# Interface changes in a minibinder against RimM

The target is ribosome maturation factor RimM from Peptoniphilaceae.

Target sequence: MNEKDKVLVGEITSAHGIRGMVKVYPSTDTPERLAEIQRIYLGDDTSLREIESSSVQKSMVLLKIEGIDDRNASERLRGVKLYIPLEDRKPLEEGQFFIDDLIDLPVYTVEGDSIGNVSDILTQHVNDILVIRDEGKEHLIPFVGAFIKSVEEDRIIVDPIEGMLS

Starting binder: MNPYVNIKKFEKPFVAVLKALRKAGVKGKEYGNASEEARQAGLKAARKYIKDKGEAKQYLKEVIKLLNKMKSE

All structures and binding effects described here are computed predictions, not measurements.

## 1. Asn2Arg + Ile7Trp

Binder Asn2 grazes target Ile99, while Ile7 lies against target Gly95, Phe143, Val144, Gly145 and Ile148. The design scores about level with the start, which remains the current lead. Trp7 also reaches target Phe97, Ser150 and Val151, and Arg2 takes over binder Lys9's salt bridge to target Asp128. Position 7 apparently has room for a ring.

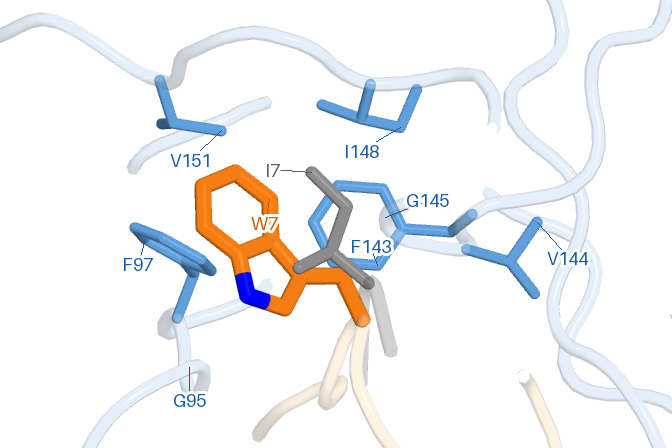
Ile7Trp, with the old side chain gray, the new one orange, and target residues including Phe97 and Phe143 blue. Each close-up shows one of several predicted models, with close polar atoms joined by dashes; the text goes by what most predictions agree on, which may be fewer bonds.

## 2. Val5Phe

Binder Val5, on the strand, pairs its backbone with target Phe97 and nestles against Ile99, Asp128 and Phe143. The change is inferior by the score. No reliable pose is predicted, possibly because the ring overfills this site.

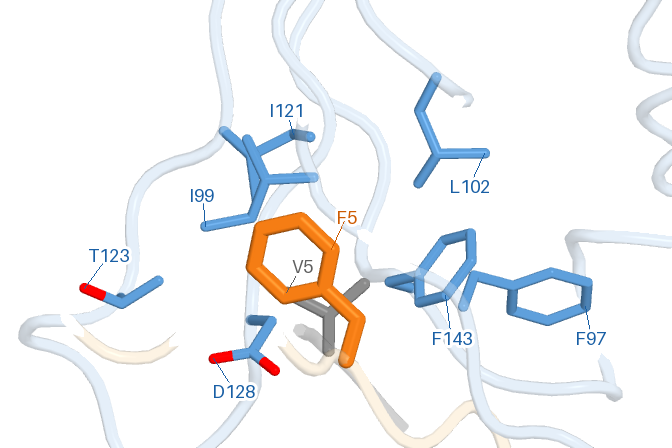
Val5Phe among target Phe97, Ile99 and Phe143.

## 3. Phe10Asn + Lys71Phe

Binder loop residue Phe10 rests on target Val126, and Lys71 in helix 3 skims target Met164. This design is superior by the score and becomes the current lead. Asn10 hydrogen-bonds to the Val126 backbone, while Phe71 covers target Ile161, Gly163 and Met164. Either the new bond or the added nonpolar burial could be responsible.

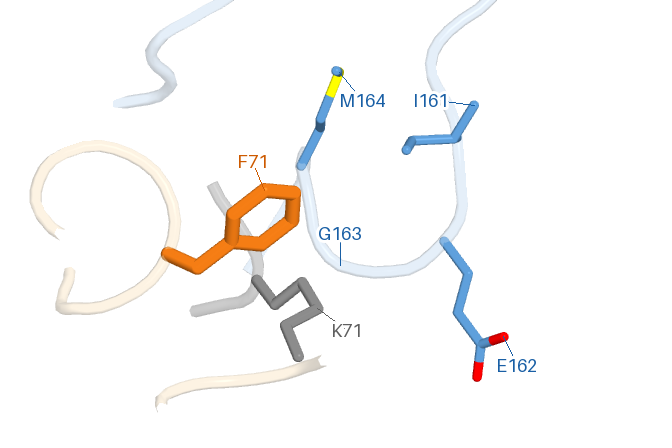
Lys71Phe beside target Ile161, Gly163 and Met164.

## 4. Val5Asp + Glu73Ser

Binder Val5 sits among target Ile99, Ile121, Asp128 and Phe143; the terminal Glu73 has no stable contact. By the score, the pair is far inferior, and its pose is uncertain. Burying a carboxylate in a largely hydrophobic site beside Asp128 is the likely cause, though the changes are not separated.

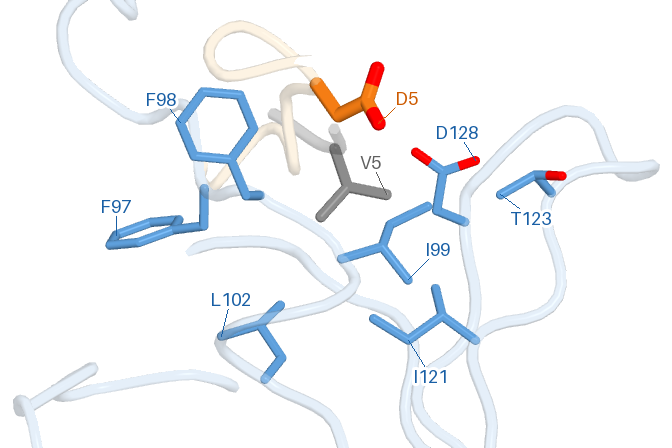
Val5Asp, overlaid on the earlier design's pose, near target Ile99, Ile121 and Asp128.

## 5. Met70Val

In helix 3, binder Met70 contacts target Pro142 and Met164. Valine proves superior by the score and is carried forward. It keeps both contacts and adds target Leu140, suggesting that a compact, less flexible side chain fits this nonpolar patch better.

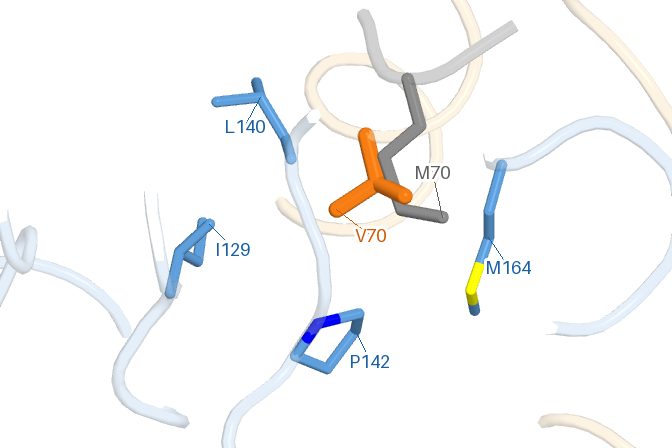
Met70Val against target Leu140, Pro142 and Met164.

## 6. Gly28Pro + Lys69Ile

Binder loop residue Gly28 has no persistent partner, while Lys69 in helix 3 leans on target His125 and Leu140. The result is superior by the score and becomes the current lead. Pro28 meets target Gly163, whereas Ile69 only brushes the lysine's partners. Proline may also stiffen the loop, but neither change is tested alone.

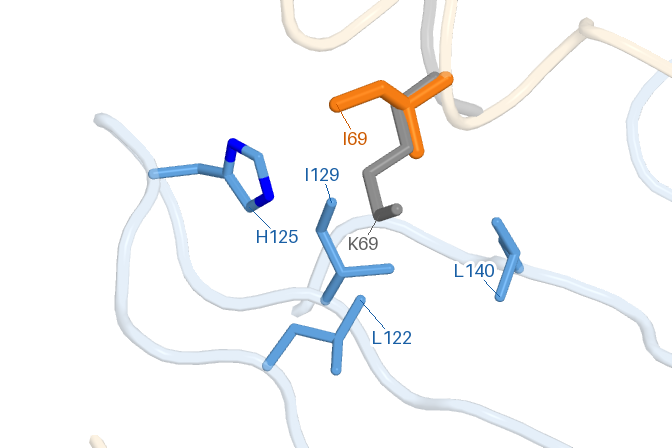
Lys69Ile near target His125 and Leu140.

## 7. Pro3Val + Ile7Asp

Binder Pro3 shares a backbone hydrogen bond with target Ile99, and Ile7 occupies a site that includes target Phe97, Phe143 and Ile148. The score ranks this design as inferior. Both positions keep their backbone bonds, but Asp7 loses packing against Gly95, Phe97 and Ile148. A short, charged side chain probably suits this hydrophobic surface poorly.

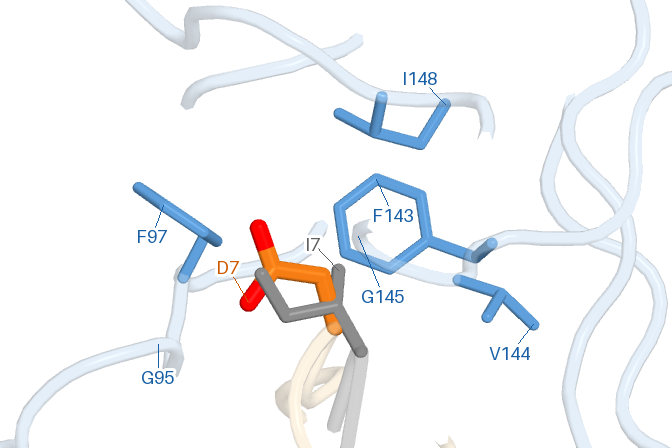
Ile7Asp among target Phe97, Phe143 and Ile148.

## 8. Phe14Tyr

From helix 1, binder Phe14 presses against target Asn127, Pro142, Val144 and Phe147. Tyrosine is inferior by the score. It keeps the same partners, although binder Arg22 loses contact with target Ile161. The contacts offer no clear explanation; partly burying an unpaired hydroxyl may be costly.

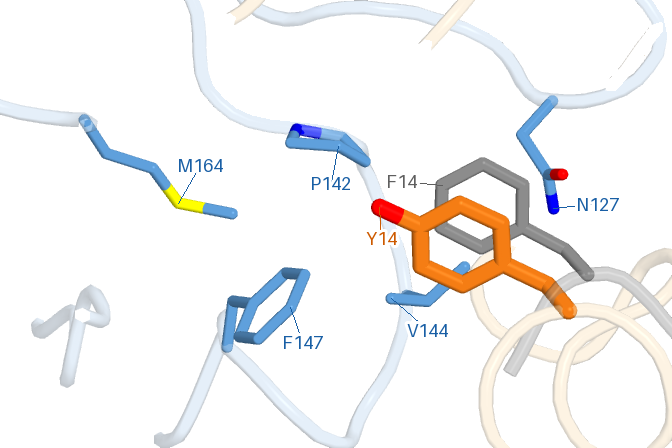
Phe14Tyr against target Asn127, Pro142, Val144 and Phe147.

## 9. Asn6Asp + Lys9Arg

Binder Asn6, on the strand, touches target Gln96, and the Lys9 backbone hydrogen-bonds to target Asn127. The score is essentially unchanged, so the current lead stands. Asp6 adds a hydrogen bond to Gln96, and Arg9 a salt bridge to target Asp128. The cost of displacing water may offset both.

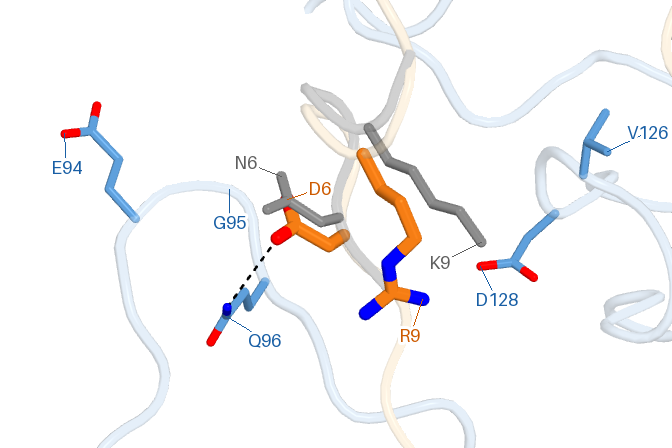
Asn6Asp + Lys9Arg with target Gln96 and Asp128.

## 10. Asn10Glu + Glu62Ile

Binder Asn10 bonds to the backbone of target Val126, which Glu62 in helix 3 also touches. This combination is far inferior by the score. Without a dependable pose, the cause is unclear, but both changes could disturb the hold on the Val126 loop.

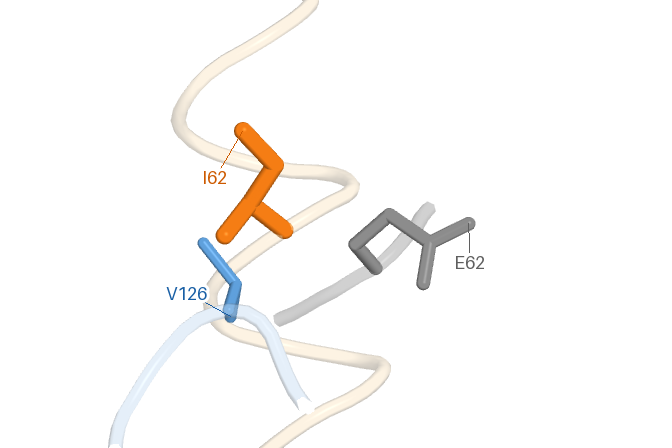
Glu62Ile beside target Val126.

## 11. Tyr4Leu + Glu73Met

Binder strand residue Tyr4 lies across target Leu92, Gln96 and Phe98, while Glu73 scarcely reaches target Ser166. The design scores on a par with the current lead and is not retained. Leu4 gives up Gln96, and Met73 gains target Glu138 and Leu140 plus a backbone bond to Ser166. Losses and gains may cancel.

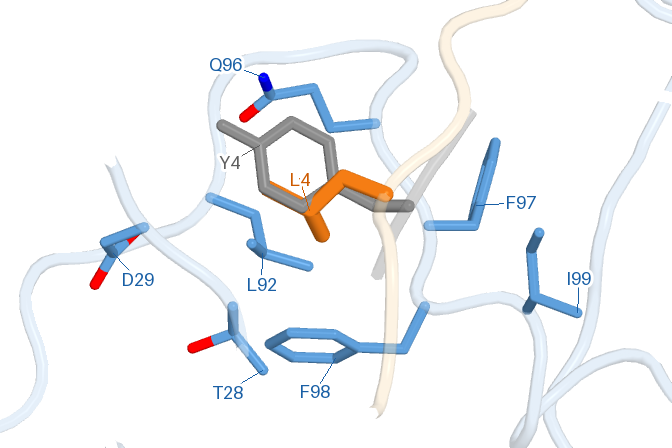
Tyr4Leu near target Leu92, Gln96 and Phe98.

## 12. Met1Ser + Tyr59Phe

Binder Met1 makes no lasting contact, and Tyr59 in helix 3 rests on target Val126. Superior by the score, this design becomes the current lead. Ser1 lightly touches target Val7 and Leu8, and Phe59 stays on Val126. The contacts do not explain the gain, though shedding a hydroxyl beside valine might help.

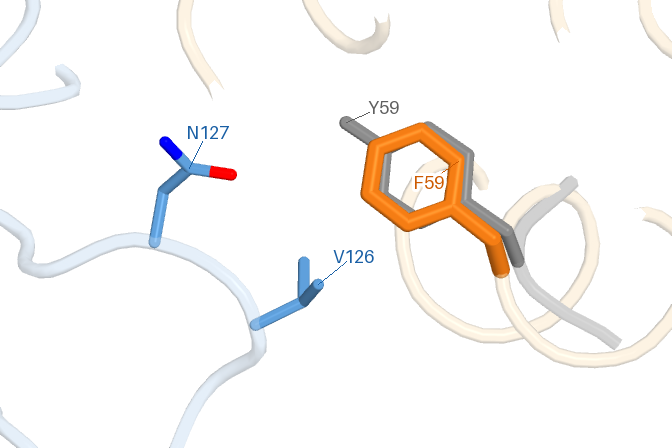
Tyr59Phe beside target Val126 and Asn127.

## 13. Ile7Tyr + Asn10Arg

Binder Ile7 fills its site by target Phe143 and Ile148, while Asn10 bonds to the backbone of target Val126. The score hardly moves, and neither change is kept. Tyr7 extends to target Phe97 and Val151, and Arg10 preserves the bond. Binder Glu11 loses its hydrogen bond to target Gly145, as it does with Trp7, perhaps offsetting the extra packing.

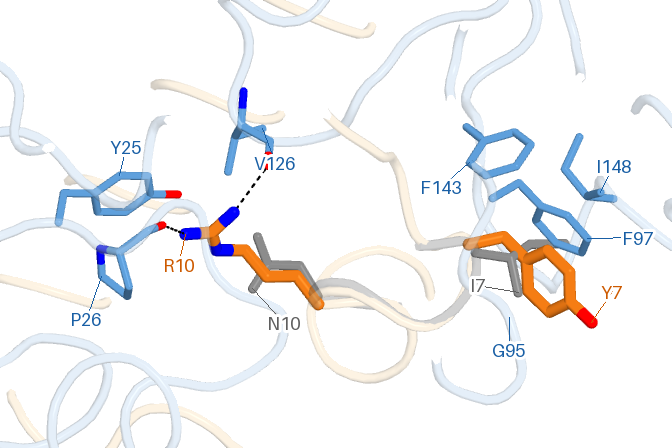
Ile7Tyr + Asn10Arg, with the old binder overlaid on the new pose, near target Phe97, Val126 and Phe143.

## 14. Lys9Val + Leu66Thr

The backbone of binder Lys9 bonds to target Asn127, and Leu66 in helix 3 contacts target Asn127, Ile129 and Pro142. The pair is inferior by the score. Val9 loses the backbone bond, while Thr66 keeps leucine's partners and hydrogen-bonds to Asn127. That new bond may not repay the lost one and the smaller nonpolar surface.

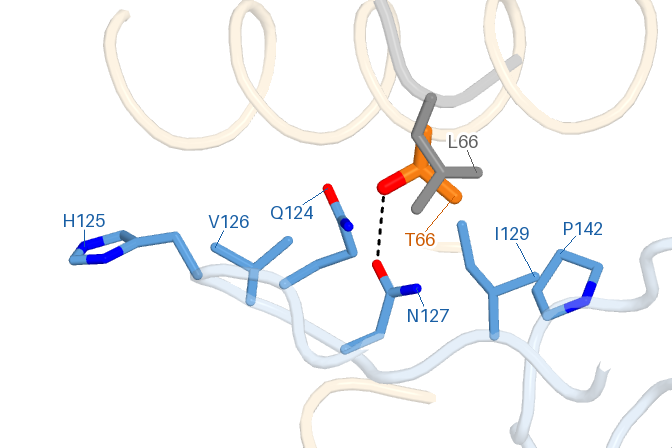
Leu66Thr against target Asn127, Ile129 and Pro142.

## 15. Pro3Tyr + Asn68Asp

Binder Pro3 touches target Ile99 and bonds to its backbone; Asn68 in helix 3 has no regular target partner. The design is comparable by the score, leaving the current lead in place. Tyr3 loses the packing but retains the bond, suggesting that the backbone matters most here.

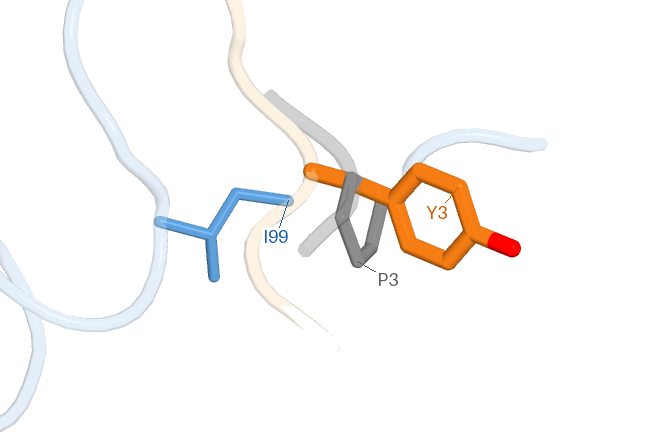
Pro3Tyr beside target Ile99.

## 16. Ser1Gln + Leu18Val

Binder Ser1 grazes target Val7 and Leu8, while Leu18 in helix 1 meets target Phe147 and Ile161. The score shows a near tie, and the changes are dropped. Gln1 hydrogen-bonds to target Asp29 and binder Val15 gains target Ala146, which may compensate for the shorter Val18 only just reaching Ile161.

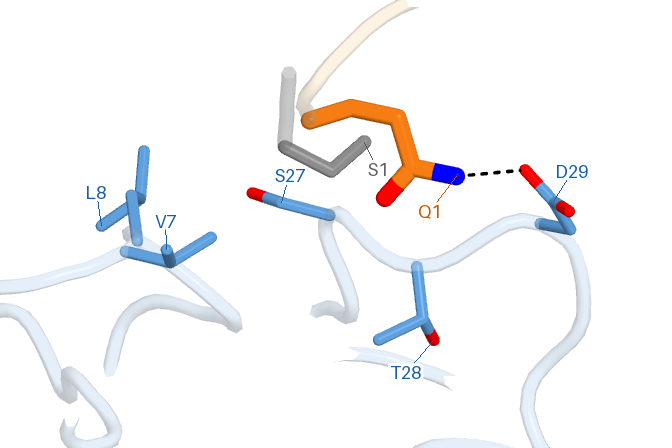
Ser1Gln near target Val7, Leu8 and Asp29.

## 17. Pro28His + Glu62Ile

Binder Pro28 rests on target Gly163, and Glu62 on target Val126. By the score, this design is far inferior. Neither replacement holds a consistent target contact. Design 10 shares Glu62Ile and also falls sharply, which casts suspicion on that change without isolating it.

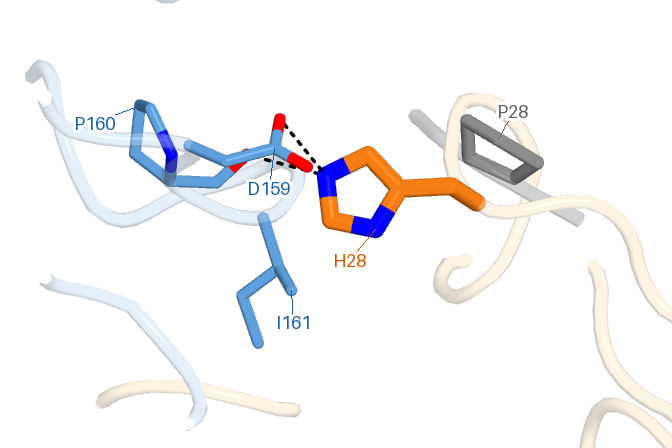
Pro28His, with the old binder overlaid on the new pose, near target Asp159, Pro160 and Ile161.

## The final lead and what the predictions favor

Design 12 is the overall best, far superior to the start by the score, with a confidently predicted interface. It carries Met1Ser + Phe10Asn + Gly28Pro + Tyr59Phe + Lys69Ile + Met70Val + Lys71Phe.

Final binder: SNPYVNIKKNEKPFVAVLKALRKAGVKPKEYGNASEEARQAGLKAARKYIKDKGEAKQFLKEVIKLLNIVFSE

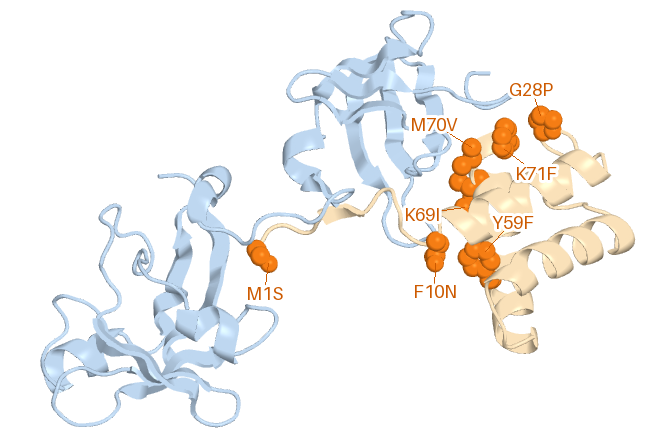
The final complex, with the target pale blue, the binder pale orange and side chains that differ from the start as orange spheres.

The predictions favor a binder whose residues 3, 5 and 7 make backbone hydrogen bonds with target Ile99, Phe97, Gly95 and Gly145. Position 5 suits a small hydrophobic residue such as valine, while position 7 accepts isoleucine or an aromatic ring.

On the nonpolar surface around target Pro142, Phe147, Ile161 and Met164, the favored binder set is Phe14, Leu66, Val70 and Phe71, with Pro28 nearby. At the loop bearing target Val126 and Asn127, it is hydrogen bonds from binder Asn10 and the backbone of residue 9, supported by Phe59 and Glu62.

The predictions argue against a ring at binder position 5 and tyrosine at 14. Paired changes also advise caution with acidic residues at 5, 7 or 10, isoleucine at 62, and Val9 together with Thr66. Extra polar contacts at the edge of the interface bring little predicted benefit.